# A nanobody against a bdelloid DED domain-containing protein

The target was a DED domain-containing protein from Bdelloidea.

Target sequence: MDQNSLRLRTLLIDIGDKLSNDDRITLGFLLADDVPRRDLDTIARDKRTSMNIIWETLINRQKITPENVDYLILRLENIRRMDLVRQLKQYSSTVKSGNPVVKSSTSSDLFNRIDP

Starting nanobody, numbered sequentially rather than by an antibody scheme: QVQLVESGGGLVQPGGSLRLSCAASGRISSLYAMNWVRQPPGKGLEWVSGISGGGNFIVYADSVEGRFTIIRDNDKKMVYLQMTSLKTEDTAVYYCAKDHNIAILKSRGILSEGQGTQVTVSS

Computed backbone of the complex, before any changes:
Amino acid sequence: MDQNSLRLRTLLIDIGDKLSNDDRITLGFLLADDVPRRDLDTIARDKRTSMNIIWETLINRQKITPENVDYLILRLENIRRMDLVRQLKQYSSTVKSGNPVVKSSTSSDLFNRIDP
Amino acid sequence: QVQLVESGGGLVQPGGSLRLSCAASGRISSLYAMNWVRQPPGKGLEWVSGISGGGNFIVYADSVEGRFTIIRDNDKKMVYLQMTSLKTEDTAVYYCAKDHNIAILKSRGILSEGQGTQVTVSS
């Protein structure tokens, strides 16, 4: 799994953990064309079920890719979870500017035998 | 702006049936769910059921599952609620709504999109 695919899945787990049960049902209405009803029914019936079954379906059907999360942004906007929209837009910005890694130590760190 | 008009309410005995209708004055986007909510006497709004734009995903509140059926006819711009095995606790004003957010529907207290239709279940 490449670094962007891992970052995407990590992000989706975090987003899923922040969705309320009402959010999950409401989002399910917006996913009905692209997610099998059986999976949506599972989410609607059992609030302890992880959203990961939904996320993997959307990834496998290429509705969400590491390079393009606009599908999910639009749907989270429609359910008024603008905090999650902002999180996805921040992710999208970092992917388009390249793979952000924590910068290596500055040159002062490399020069420096001084330990903090 | 789409206006929604509810009808089909009435007085019915426990165990009876009613079919509520929701007529839209214009096109309802097939991208949006349609919902039934109700307001029992002296209480806030309760979400009853929702149906996806294509009609292929339907969810019911636990209190009505197995007794109520939501139906959507996009060609006729209609949403229905078929109610059977009615109970006294189903007494309420029923509204249809196009709002996709169930949490917002629960918290607002009053829907602004229609006048609703009264259902009274009483012996």

Every structure and binding outcome below was computed, and nothing was measured.

## CDR2 and the surface around target Phe29

The first variant changed binder Ser52 to Gly and scored far below the starting design, which remained the incumbent, or best design so far. Ser52, in the CDR2 loop, had rested against target Phe29, whereas the variant could not be placed reliably on the target. Glycine removes the side chain and makes the backbone more flexible, so lost contact or a looser loop may have been responsible.

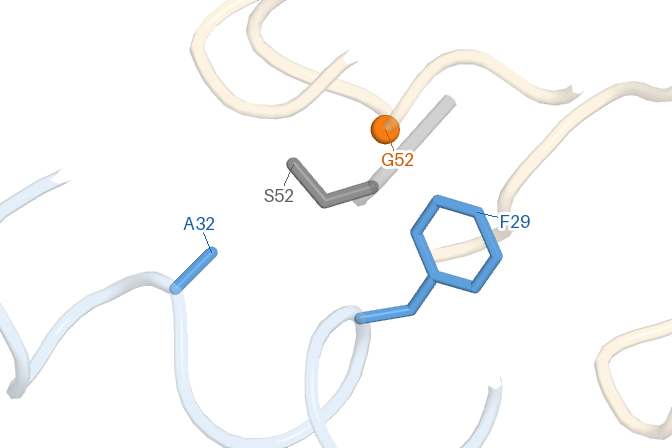
Binder Ser52 to Gly beside target Phe29 and Ala32, with the old side chain gray, the new one orange and target residues blue. Each close-up shows one of several predicted models, with close polar atoms joined by dashes; the discussion ignores those that don't recur across predictions.

Changing Ser52 to Asp was also predicted to be very harmful. No dependable binding arrangement emerged to show what became of the contact with target Phe29. A carboxylate is costly to strip of water beside a nonpolar ring, and the two results together suggested that this position suited a small, uncharged side chain.

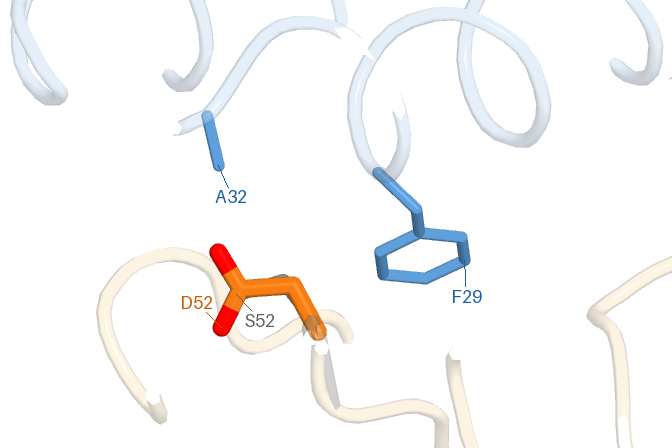
Binder Ser52 to Asp, overlaid on the incumbent's pose, with target Phe29 and Ala32.

With binder Val59 changed to Met, predicted affinity fell steeply. Valine, on the strand leaving CDR2, had fitted against target Ile25, Phe29 and Ala44, but the variant's position on the target was uncertain. Both residues are hydrophobic, so the likelier problem was shape: methionine is longer and more flexible than the compact, branched valine.

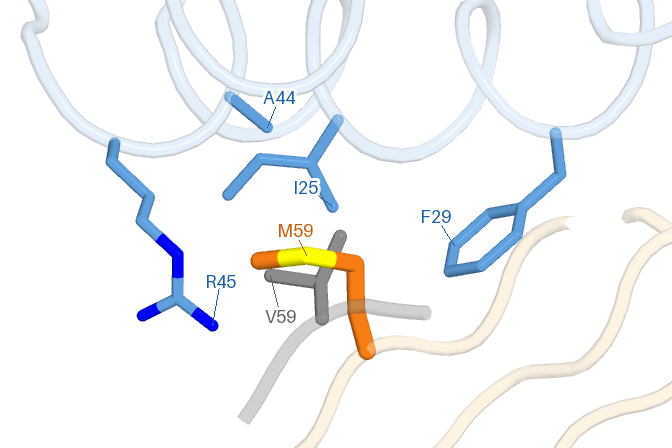
Binder Val59 to Met with target Ile25, Phe29, Ala44 and Arg45.

The substitution of binder Ile51 to Ala scored far below the incumbent. Ile51 had only grazed target Phe29, and the variant gave no trustworthy complex, so direct contacts explained little. This residue usually points into the core of a nanobody, and shortening it may have undermined the support for CDR2.

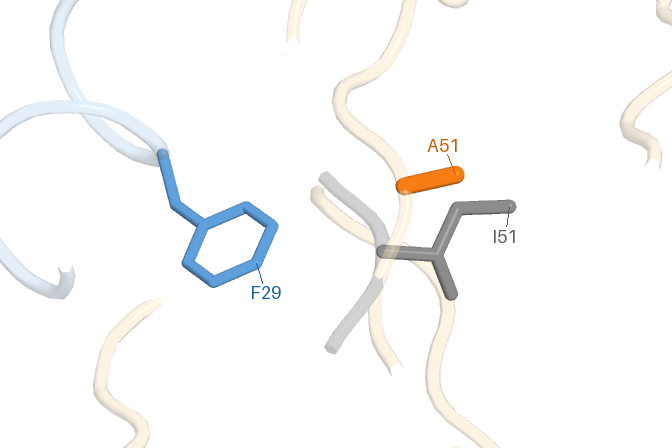
Binder Ile51 to Ala near target Phe29.

A variant taking binder Phe57 to Val was predicted to bind much more weakly. The aromatic ring had spread across target Gly28, Phe29, Leu40 and Ala44, and without it the nanobody had no well-defined placement. Valine kept the hydrophobic character but probably could not cover so broad a patch.

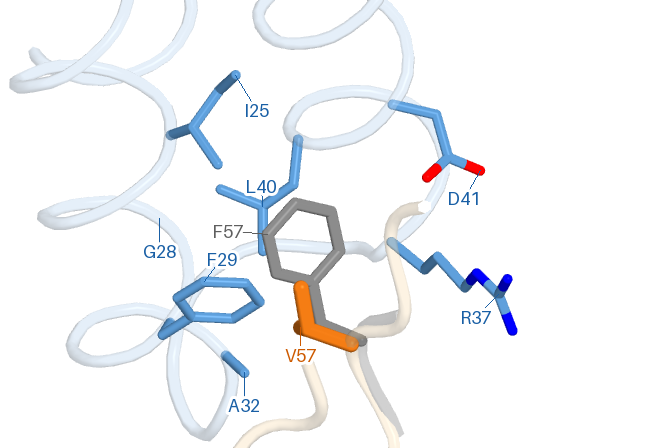
Binder Phe57 to Val, overlaid on the incumbent's pose, among target residues including Gly28, Phe29, Ala32 and Leu40.

## The target backbone at Ile79 and Ala32

In CDR3, changing binder Asn101 to Tyr made predicted affinity fall sharply. Asn101 had formed a hydrogen bond to the backbone of target Ile79, while the variant's contacts could not be assigned with confidence. A backbone partner has little freedom to move, so the bond depends on side-chain reach. The bulky tyrosine probably could not reproduce the geometry of the short amide.

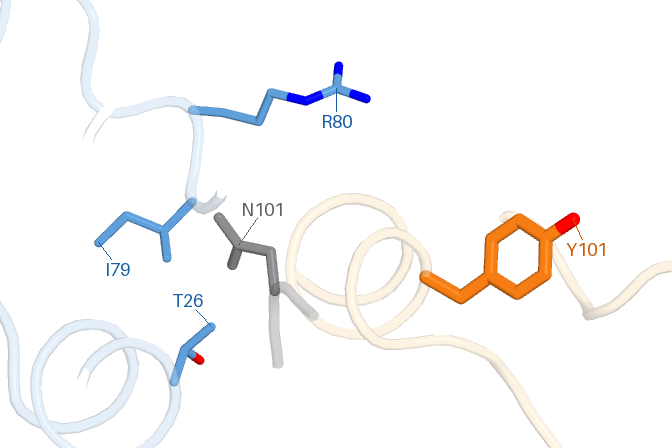
Binder Asn101 to Tyr, overlaid on the incumbent's pose, with target Thr26, Ile79 and Arg80.

The same exchange in CDR2, Asn56 to Tyr, was predicted to be strongly harmful. Asn56 had lain against target Ala32 and hydrogen-bonded to its backbone. The variant yielded no convincing complex, plausibly because the ring gave up that bond and needed more room.

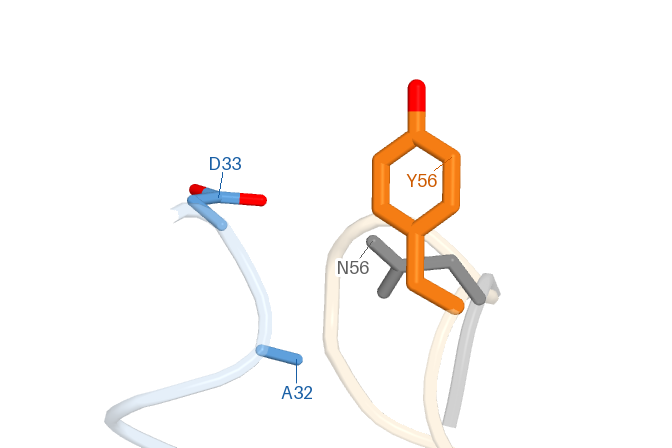
Binder Asn56 to Tyr, overlaid on the incumbent's pose, with target Ala32 and Asp33.

## The target helix bearing Ile25 and Phe29

Binder Asn35 to Asp, at the end of CDR1, scored far below the incumbent. Asn35 had made only marginal contact with target Phe29, and the variant's binding mode was unresolved. Because the two side chains are nearly the same size, the likely cause was the new charge, or the loss of a hydrogen-bond donor, in a sheltered spot.

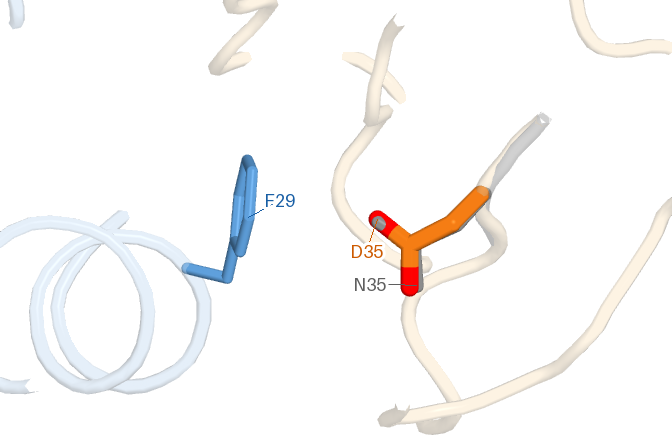
Binder Asn35 to Asp, overlaid on the incumbent's pose, near target Phe29.

When binder Phe57 was changed to Ile, the nanobody was predicted to bind far more weakly. No reliable arrangement replaced the ring's contacts with target Gly28, Phe29, Leu40 and Ala44. Isoleucine is a carbon larger than valine, yet both fared badly, which suggested that the patch needed the reach and flat face of a ring.

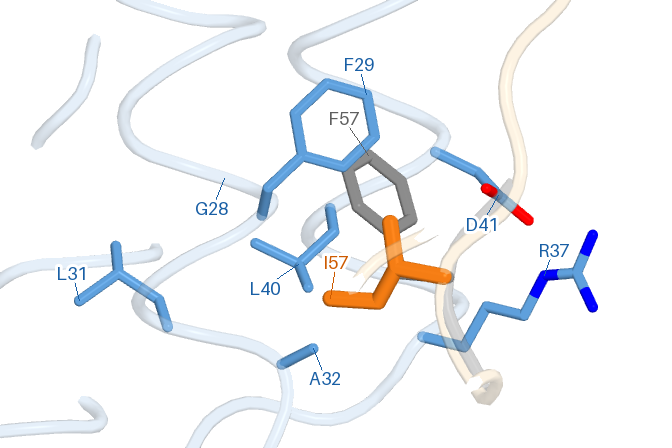
Binder Phe57 to Ile, overlaid on the incumbent's pose, among target residues including Gly28, Phe29, Arg37 and Leu40.

Predicted affinity fell a long way when binder Ile102 was changed to Arg. This CDR3 isoleucine had nestled against target Ile25 and Phe29 while its backbone hydrogen-bonded to target Thr26. The variant could not be positioned with any certainty. Arginine could in principle keep the backbone bond, so the probable fault was a long, charged side chain on a nonpolar surface.

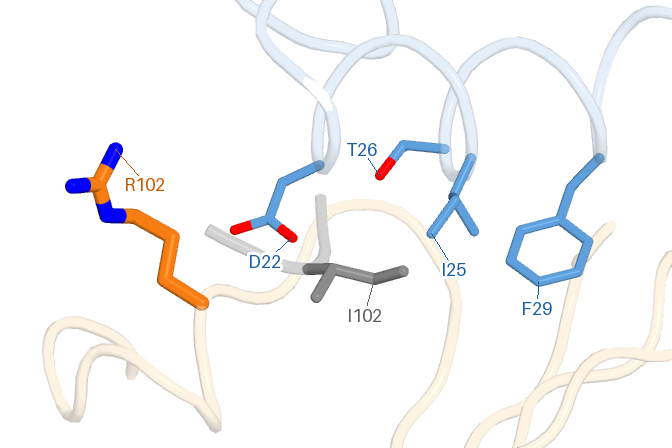
Binder Ile102 to Arg, overlaid on the incumbent's pose, with target Asp22, Ile25, Thr26 and Phe29.

Binder Gly50 to Asp, at the base of CDR2, was predicted to be severely harmful. The glycine had just brushed target Phe29, and no credible complex was found with aspartate. A faint contact need not mean spare room: glycine may have left space that the added side chain filled with both bulk and charge. The starting design was still the incumbent.

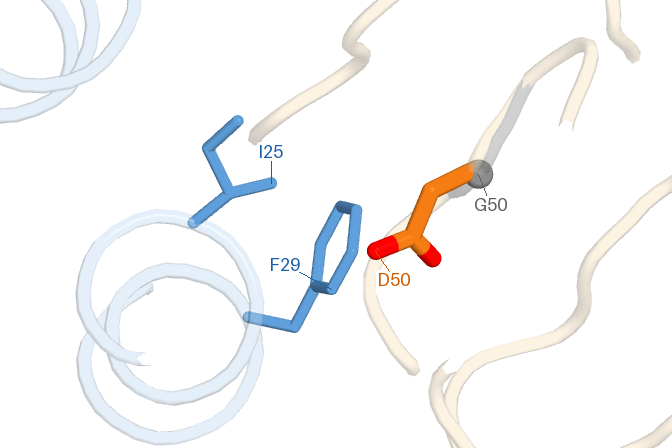
Binder Gly50 to Asp, overlaid on the incumbent's pose, with target Ile25 and Phe29.

## CDR3 between target Asp22 and Arg80

Changing binder His100 to Val raised predicted affinity, and this variant became the incumbent. Histidine had leaned on target Leu30, whereas valine only skimmed target Thr26. Elsewhere, binder Trp47 gained contact with target Phe29 and binder Asn101 settled against target Ile79, while binder Lys106 lost its close packing with target Asp22. The smaller side chain may have let its neighbours seat better, since it offered the target little itself.

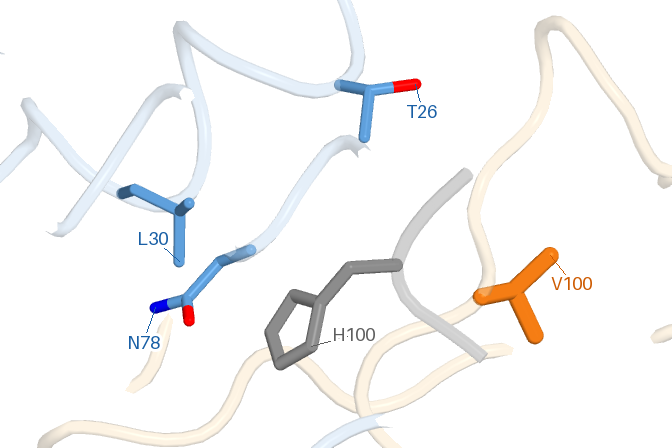
Binder His100 to Val with target Thr26, Leu30 and Asn78.

With Val100 carried forward, binder Asn101 to Phe scored far below the new incumbent. Asparagine had touched target Thr26 and Ile79 and bonded to the Ile79 backbone. Phenylalanine lay against target Asn78, Ile79 and Arg80, but its side chain could make no such bond. The nanobody shifted, and binder Ile104 lost contact with target Arg80. A potentially repulsive approach of binder Arg108 to that arginine also disappeared, without rescuing the variant. As with tyrosine, a large ring seemed a poor replacement for a well-placed amide.

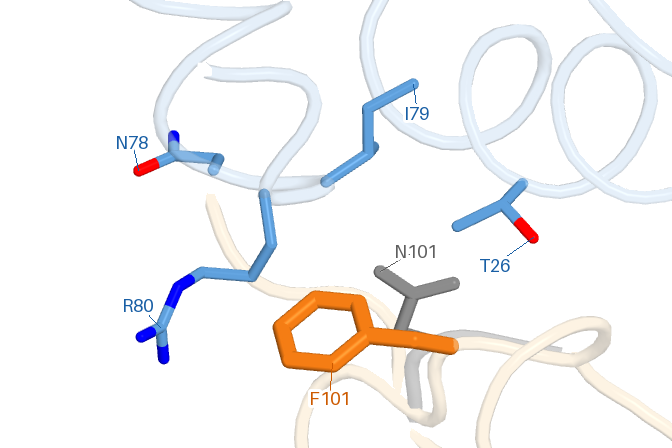
Binder Asn101 to Phe with target Thr26, Asn78, Ile79 and Arg80.

The variant with binder Ala103 changed to Lys was predicted to bind much more weakly and was not kept. Alanine had sat against target Asp22. Lysine formed a salt bridge with target Asp23 but also came close to target Arg81. Repulsion from that arginine, along with the cost of confining a long charged chain, may have outweighed the new ion pair.

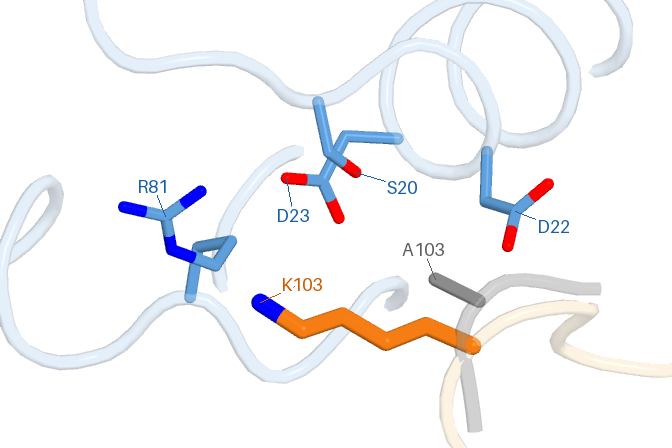
Binder Ala103 to Lys with target Ser20, Asp22, Asp23 and Arg81.

## The CDR1 loop

Binder Tyr32 to Pro was predicted to be helpful, and it joined Val100 in the incumbent. Neither residue held a consistent contact with the target, so there was no direct explanation. Elsewhere, binder Trp47 met target Ile25, binder Phe57 reached target Ile43, and binder Val59 recovered the contact with target Ala44 seen in the starting design. Binder Asn56 lost a backbone hydrogen bond to target Arg37, and binder Asn101 lost its packing against target Ile79. Proline restricts the backbone, so it may have reshaped CDR1 in a way that favored the hydrophobic contacts, although removing the tyrosine ring could also have mattered.

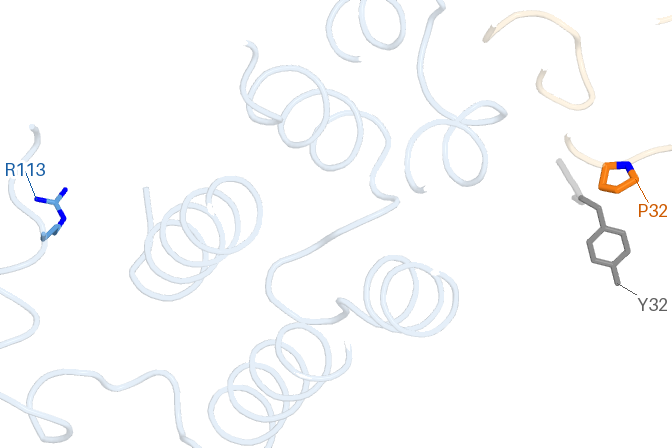
Binder Tyr32 to Pro, shown with target Arg113.

## CDR3 beside target Thr26 and Leu30

Reverting binder Val100 to His, with Pro32 in place, scored below the incumbent, so valine stayed. Valine had scarcely reached target Thr26, whereas histidine pressed against target Phe29 and Leu30 and hydrogen-bonded to target Asn78. These richer contacts did not account for the result. Burying the polar ring or crowding its neighbours may have cost more than they returned. Valine was thus preferred with either tyrosine or proline at position 32.

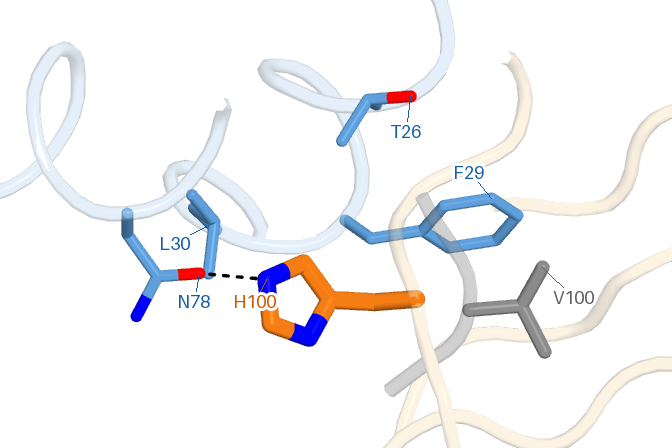
Binder Val100 to His with target Thr26, Phe29, Leu30 and Asn78.

## The whole interface

The best design carried His100 to Val and Tyr32 to Pro. It scored far above the starting nanobody, and its interface was predicted with moderate confidence.

Final sequence: QVQLVESGGGLVQPGGSLRLSCAASGRISSLPAMNWVRQPPGKGLEWVSGISGGGNFIVYADSVEGRFTIIRDNDKKMVYLQMTSLKTEDTAVYYCAKDVNIAILKSRGILSEGQGTQVTVSS

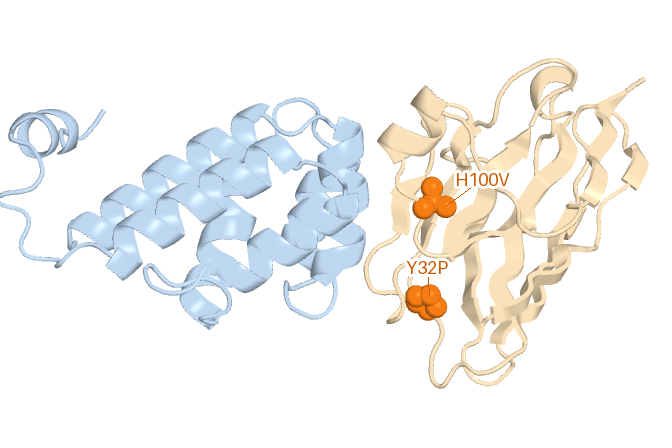
The final complex, with the target pale blue, the binder pale orange and the substituted Pro32 and Val100 side chains as orange spheres.

The predictions favored a close, largely hydrophobic fit around target Ile25 and Phe29, supplied by binder Ala33, Trp47, Phe57, Val59 and Ile102. Position 57 did best with an aromatic ring, which extended to target Leu40, Ile43 and Ala44, and positions 59 and 102 with branched aliphatic side chains. Short amides at binder Asn56 and Asn101 bonded to the target backbone at Ala32 and Ile79, and the backbone of binder Ile102 bonded to target Thr26. Binder Ile104 lay against target Arg80 and binder Lys106 formed a salt bridge with target Asp22, although these two, like Ala33 and Trp47, were never varied.

Around those contacts, the predictions favored valine at binder position 100, proline at 32, and leaving Asn35, Gly50, Ile51, Ser52 and Ala103 unchanged. They disfavored new charges near target Phe29, aromatic rings in place of the hydrogen-bonding asparagines, a smaller side chain at 57, a longer one at 59, and a lysine at 103 within reach of target Arg81.